The target was a LuxR C-terminal-related transcriptional regulator from Collinsella.

Target sequence (residues cited without a prefix): MNDQSFKNVPNDYKLSNREAEVLRLVVLGKSNQEIADELFLAVDTVKTHIHNILVKTEQQNRTTLILHFWKR

Starting antibody Fv (residues prefixed VH or VL and numbered sequentially along each chain): VH: EVQLVESGGGLVQPGGSLRLSCAASGFTYNSNSIHWVRQAPGKGLEWVASINLVTGRTSYADSVKGRFTISADTSKNTAYLQMNSLRAEDTAVYYCARYDVTQLVDDDDFVPVPFAYWGQGTLVTVSS VL: DIQMTQSPSSLSASVGDRVTITCRASQSIYDALAWYQQKPGKAPKLLIYSASRLQSGVPSRFSGSRSGTDFTLTISSLQPEDFATYYCQQDYNNIITFGQGTKVEIK

Here is the predicted structure of the unmutated complex.
Amino acid sequence: MNDQSFKNVPNDYKLSNREAEVLRLVVLGKSNQEIADELFLAVDTVKTHIHNILVKTEQQNRTTLILHFWKR
Amino acid sequence: EVQLVESGGGLVQPGGSLRLSCAASGFTYNSNSIHWVRQAPGKGLEWVASINLVTGRTSYADSVKGRFTISADTSKNTAYLQMNSLRAEDTAVYYCARYDVTQLVDDDDFVPVPFAYWGQGTLVTVSS
Amino acid sequence: DIQMTQSPSSLSASVGDRVTITCRASQSIYDALAWYQQKPGKAPKLLIYSASRLQSGVPSRFSGSRSGTDFTLTISSLQPEDFATYYCQQDYNNIITFGQGTKVEIK
Repeated sequence: MNDQSFKNVPNDYKLSNREAEVLRLVVLGKSNQEIADELFLAVDTVKTHIHNILVKTEQQNRTTLILHFWKR
Repeated sequence: EVQLVESGGGLVQPGGSLRLSCAASGFTYNSNSIHWVRQAPGKGLEWVASINLVTGRTSYADSVKGRFTISADTSKNTAYLQMNSLRAEDTAVYYCARYDVTQLVDDDDFVPVPFAYWGQGTLVTVSS
Repeated sequence: DIQMTQSPSSLSASVGDRVTITCRASQSIYDALAWYQQKPGKAPKLLIYSASRLQSGVPSRFSGSRSGTDFTLTISSLQPEDFATYYCQQDYNNIITFGQGTKVEIK
């Protein structure tokens, strides 16, 4: 994995800064509650961010999202 | 109420061009994507093209790549299919359909709900 | 591309029969499979999504299941209004592929 390529992933998919933070924690395997606790957000806000991430990255669910970004 | 309405179908000669429209109503703007699916007379369903309404990213079936262009005007909730260099095998009813992702009620995850909404179709006939 | 092999191509059955239709994917698509019903002159109607989830408003006699790359649509007790053609559809990896269709005729 190229560190420079990974740092550009949020811009490649037009992710907001908050969406990028949520995505990183999703790829690390954090639950919605763990993400909410870490980012000081409501769980429903985390769910909204994940929905937007799925739409922007064209991934179907949490599992395919993790697999996609885990491959680099 | 959610509705999709196709228009722009008709009779055209081989090598000609046609532009289809898919007008959507009753949807929120932040929905996922619009797709075109066609069905030749007496045949099955064939996916043609899609556009991501948020990113503008497009995808095409190999059978139409280079000849068809999908686009969208999100301010008008309308998608378009520009069809160039038409061939007899492009004769079909063309449907637009909406692809969504929905949150599971009792789960932390989401699931795709492909093509819950379809238009009624518009017929394209390519004939000499 | 992912190929969807749907079988049978047609079948005849009596009202009240249990009907099964299968689709096999040429590679793993996880649960990224939907089933549609299409009646003559009408747009397809979504029945099942994510392999086994029943769409709102669809009668409970319809169900879907998955075993590996094999997917099954079951109609537990066929009704006269179930005369139609049925299609499976995969959407793994953002390329959409339909099965060839199964025509169900009522005896």

All structures were modeled, and every binding effect is a prediction drawn from them rather than a measurement.

## Variant 1

With VH N52D+T55M+Y99G+F110L, binding was predicted to weaken relative to the starting design, which remained the reference. Neither design could be placed reliably on the target, so no contacts explained these CDR-H2 and CDR-H3 changes.

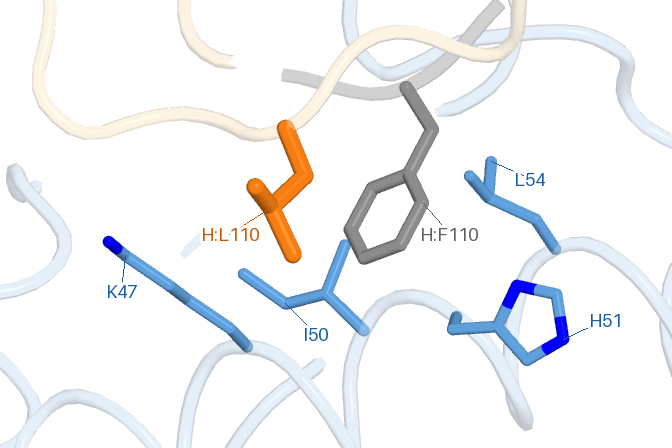
VH F110L near K47, I50, H51 and L54, with the old side chain gray, the new one orange and target residues blue. Here and below, any dashes link polar atoms that lie close in one sampled model; the text counts only contacts that most of the models share.

## Variant 2

VH S31K+V101Y with VL D91Y+N93T was predicted to bind better and became the reference. A defined pose emerged. VH Y101 (CDR-H3) lay against helical H51, L54 and V55 and hydrogen-bonded to the L54 and Q59 backbones. VH K31 (CDR-H1) contacted H51 and hydrogen-bonded to target N52. In CDR-L3, VL Y91 packed against Q60 and formed a backbone hydrogen bond to it, whereas VL T93 made no lasting contact. Individual contributions were unresolved.

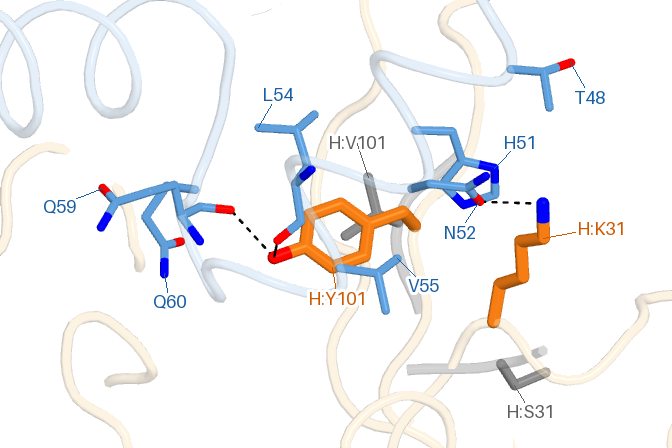
VH V101Y and VH S31K with target T48, H51, N52, L54, V55, Q59 and Q60.

## Variant 3

Predicted binding for VH P112K was far stronger than for the reference, which it replaced. The CDR-H3 lysine kept proline's packing against Q60 and added a backbone-to-backbone hydrogen bond with that loop residue. Proline lacks an amide hydrogen, so restoring one plausibly helped, outweighing lost packing of VH K31 on H51 and VH V54 on V55.

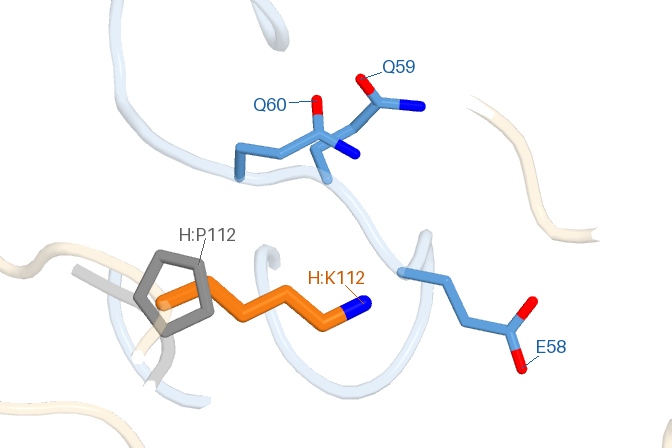
VH P112K beside E58, Q59 and Q60.

## Variant 4

The computed affinity of VH T55K came out far behind the reference. The CDR-H2 threonine had packed against K56 and made a backbone hydrogen bond to K14; lysine only grazed this area. Repulsion from those two target lysines may have contributed.

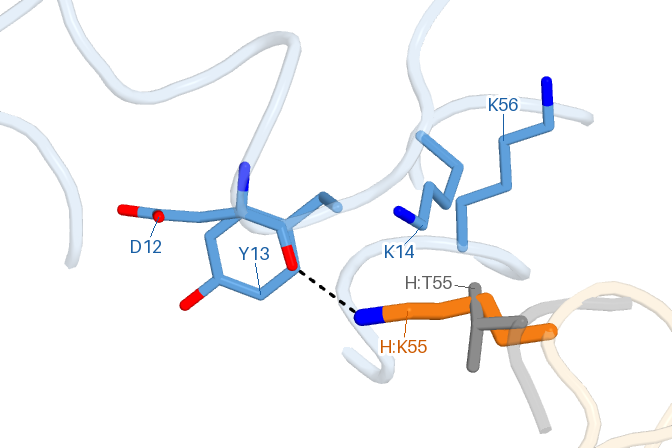
VH T55K with D12, Y13, K14 and K56.

## Variant 5

With VH N52P, predicted binding weakened sharply. The CDR-H2 asparagine had hydrogen-bonded to E58 and the V55 backbone. Proline kept only the packing against E58, although VH V111 gained contact with N61. Its rigid, nonpolar ring may have suited this polar site poorly.

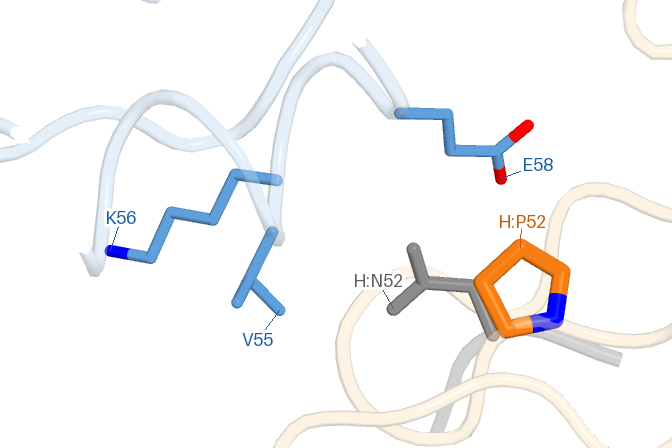
VH N52P near V55, K56 and E58.

## Variant 6

VH R57Y+D109L+F110S+K112R was predicted to be far worse than the reference. No reliable pose remained. The original residues had supplied packing on Y13 (VH R57), a salt bridge to R62 (VH D109), packing on K47 and H51 (VH F110) and backbone pairing with Q60 (VH K112). No single change could be blamed.

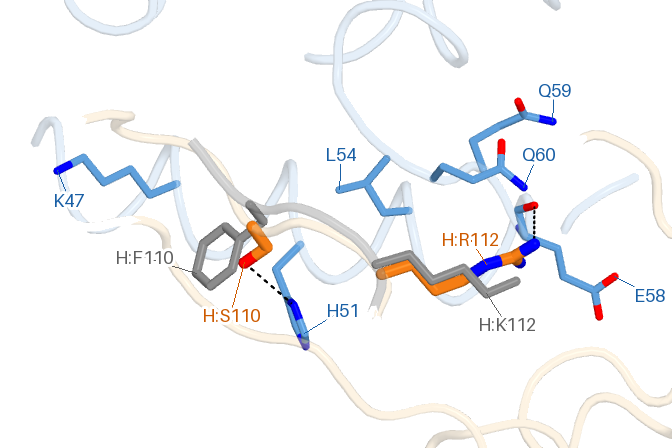
VH K112R and VH F110S with K47, H51, L54, E58, Q59 and Q60.

## Variant 7

Modeled binding for VH N52K was far weaker than for the reference. Lysine formed a salt bridge with E58 but lost asparagine's hydrogen bonds. Despite its complementary charge, the long side chain may have been difficult to accommodate.

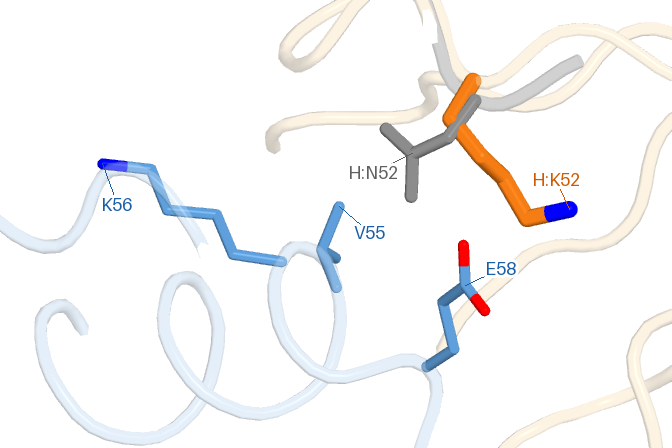
VH N52K beside V55, K56 and E58.

## Variant 8

The predicted affinity of VH Y101V+F110S+V111I with VL A32G fell far behind the reference. VH V101 retained only the H51 packing, and VH S110 scarcely reached K47 and H51. VH I111 stayed peripheral, and VL G32 lost a marginal Q60 contact. Removing two aromatic rings from the helix probably mattered, and new contacts from VH Q103 to K47 and VH D108 to N32 did not compensate.

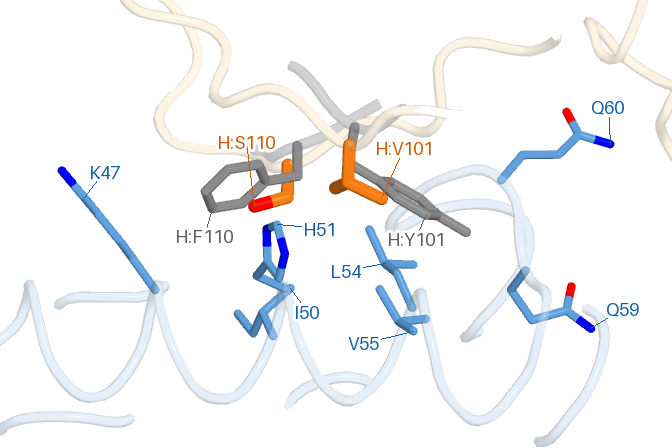
VH Y101V and VH F110S with K47, I50, H51, L54, V55, Q59 and Q60.

## Variant 9

With VH D109E, binding was predicted to improve, and the change was carried forward. Glutamate preserved the CDR-H3 salt bridge to R62 without aspartate's packing against it. The extra methylene may have allowed better charge-pair geometry, although the contacts did not establish this.

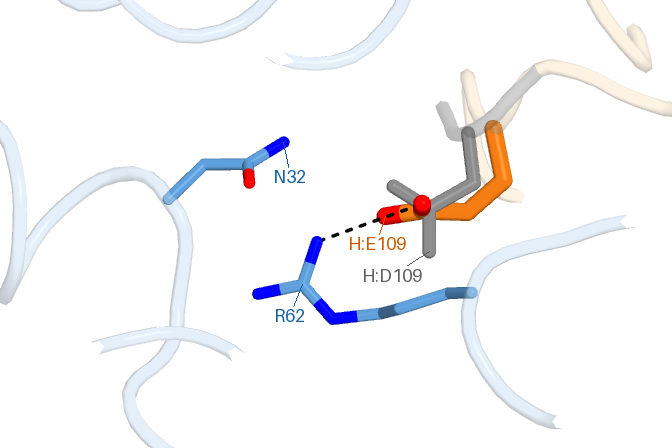
VH D109E near N32 and R62.

## Variant 10

VH F110W was predicted to outperform the reference and replaced it. Phenylalanine had rested on K47 and H51; tryptophan covered H51 and L54 and hydrogen-bonded to the K47 backbone. The indole probably suited this helix by combining a broad ring with a hydrogen-bond donor.

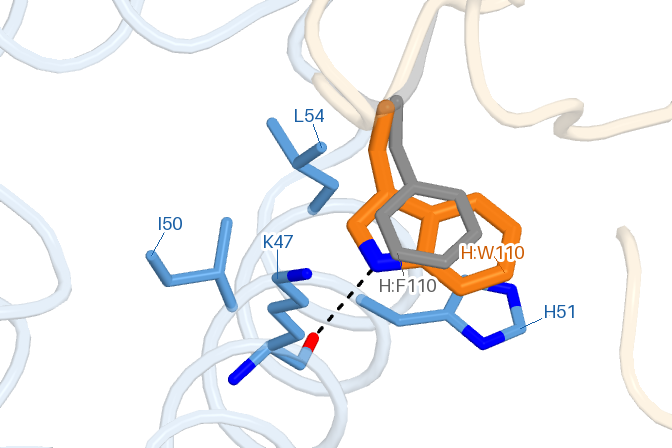
VH F110W with K47, I50, H51 and L54.

## Variant 11

Computed binding for VH E109Q+K112N with VL D31Q+N94I was far weaker than for the reference. The pose shifted. Neutral VH Q109 lost the R62 salt bridge, and VH N112 exchanged hydrogen bonds with the E58 and Q60 backbones for bonding to the Q59 backbone. VL Q31 (CDR-L1) no longer bonded to Q60, and VL I94 (CDR-L3) replaced hydrogen bonding to E58 with packing. These polar losses probably acted together.

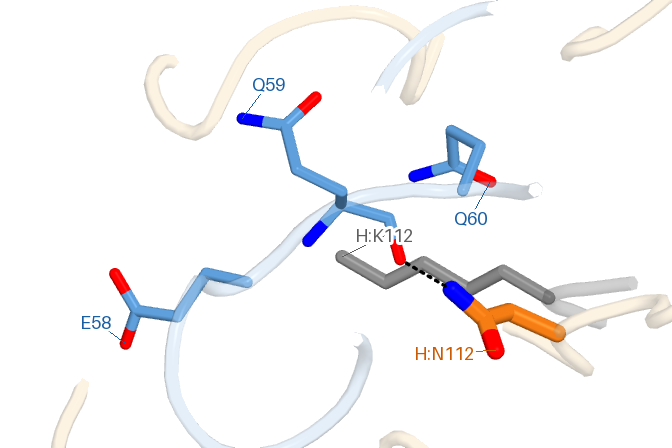
VH K112N beside E58, Q59 and Q60.

## Variant 12

The predicted affinity of VH A116P came out about even with the reference, which was retained. Neither residue at this CDR-H3 position engaged the target consistently. Elsewhere, VH R57 gained a hydrogen bond to the D12 backbone, while VL N94 lost its bond to E58.

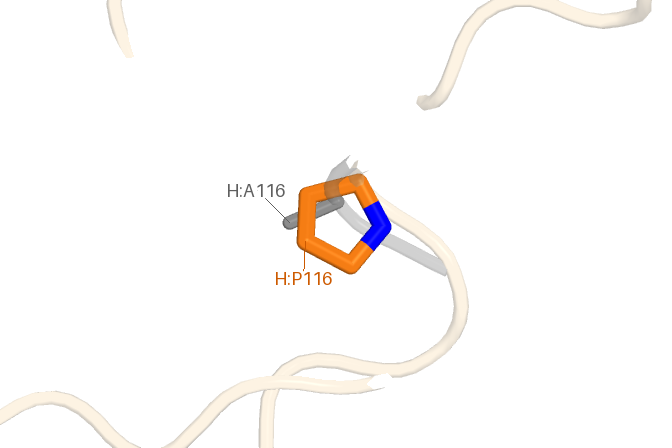
VH A116P, with no target residue close enough to draw.

## Variant 13

With VH Y29N, predicted binding held roughly steady, and the reference was kept. The CDR-H1 tyrosine's packing on H51 and V55 disappeared, as did hydrogen bonds from VL S50 to Q60 and VL N94 to E58. These contacts therefore appeared dispensable here.

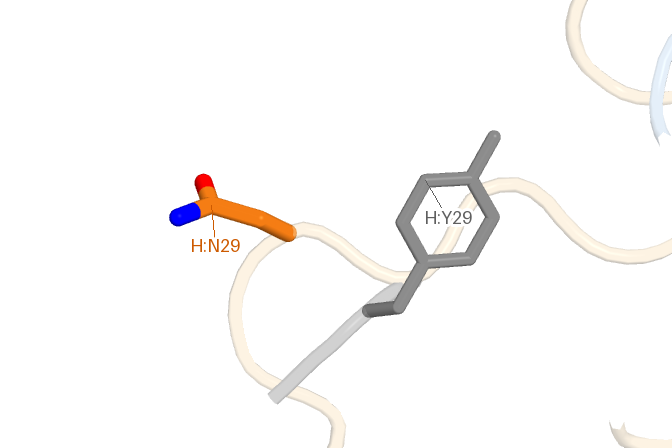
VH Y29N, with the old binder overlaid on the new pose and no target residue close enough to draw.

## Variant 14

VH S33F was predicted to be worse than the reference. The CDR-H1 serine had hydrogen-bonded to E58, whereas phenylalanine packed against V55 and E58, and neighboring contacts rearranged. A bulky nonpolar ring was probably a poor partner for the carboxylate.

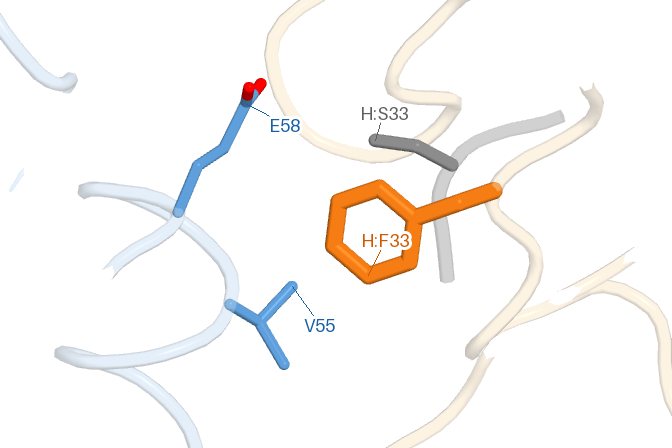
VH S33F with V55 and E58.

## Variant 15

Modeled binding for VH Y101S was far weaker than for the reference. Serine contacted and hydrogen-bonded to H51 but gave up packing on L54 and V55 and bonds to the L54 and Q59 backbones. New contacts elsewhere, with N32, Q60 and N61, did not compensate. This isolated change suggested that tyrosine's ring and reach were central to the interface.

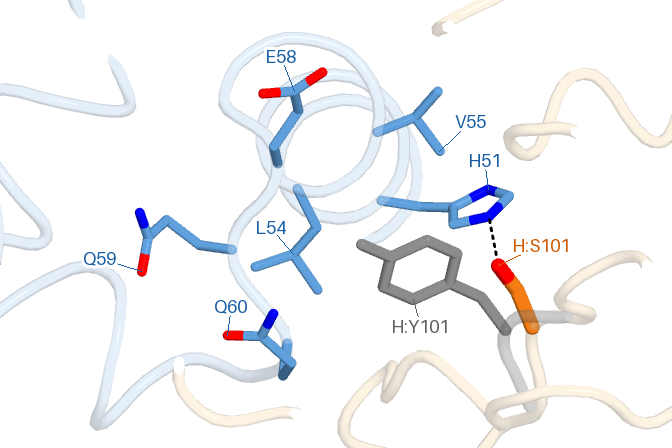
VH Y101S with H51, L54, V55, E58, Q59 and Q60.

## Variant 16

The computed affinity of VH N52S came out about level with the reference, which was retained. Serine hardly contacted E58 and lacked asparagine's hydrogen bonds. Loss of those bonds alone was thus unlikely to explain the proline and lysine results; size and backbone compatibility may have mattered more.

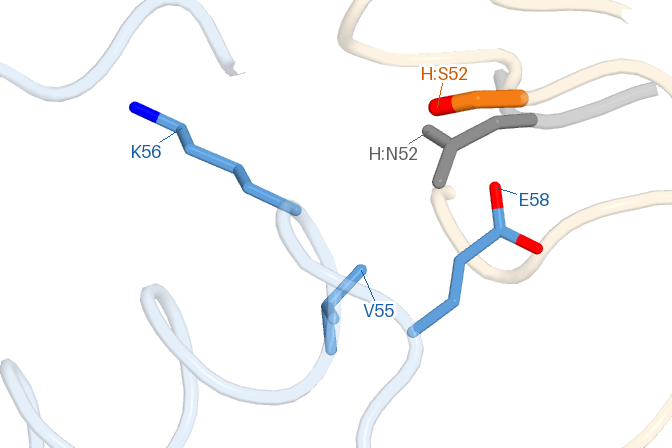
VH N52S near V55, K56 and E58.

## Final design and target preferences

The best design was variant 10, carrying VH S31K+V101Y+D109E+F110W+P112K and VL D91Y+N93T. It had a confidently modeled interface and was predicted to bind far better than the start.

Final sequence: VH: EVQLVESGGGLVQPGGSLRLSCAASGFTYNKNSIHWVRQAPGKGLEWVASINLVTGRTSYADSVKGRFTISADTSKNTAYLQMNSLRAEDTAVYYCARYDYTQLVDDDEWVKVPFAYWGQGTLVTVSS VL: DIQMTQSPSSLSASVGDRVTITCRASQSIYDALAWYQQKPGKAPKLLIYSASRLQSGVPSRFSGSRSGTDFTLTISSLQPEDFATYYCQQYYTNIITFGQGTKVEIK

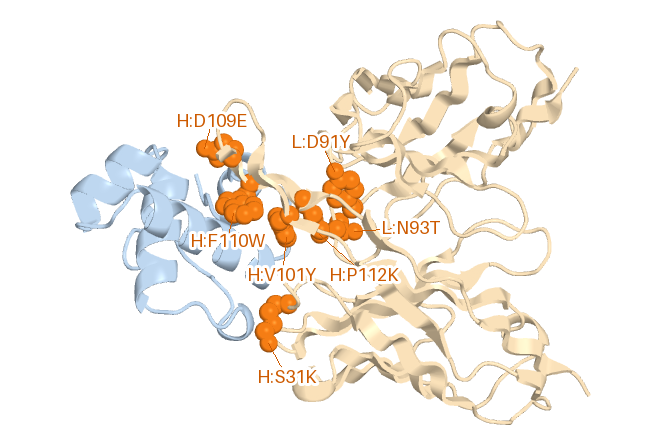
The final complex, with the target pale blue, the binder pale orange and side chains differing from the start as orange spheres.

The predictions favored an interface centered on CDR-H3. Tyrosine at VH 101 and tryptophan at VH 110 covered the K47–V55 helix while hydrogen-bonding to target backbone. Glutamate at VH 109 paired with R62, and lysine rather than proline at VH 112 bonded to the backbone of the E58–Q60 loop. Small polar residues were favored at VH 33 and VH 52, beside E58, and threonine at VH 55. VH D108–K47 and VH R57–D12 salt bridges and VL contacts with Q60 were present but not tested individually, while VH 29 and VH 116 tolerated the changes tried.

The predictions argued against shrinking VH Y101, placing a bulky ring at VH 33, using proline or lysine at VH 52, and introducing lysine at VH 55 beside the target's own lysines.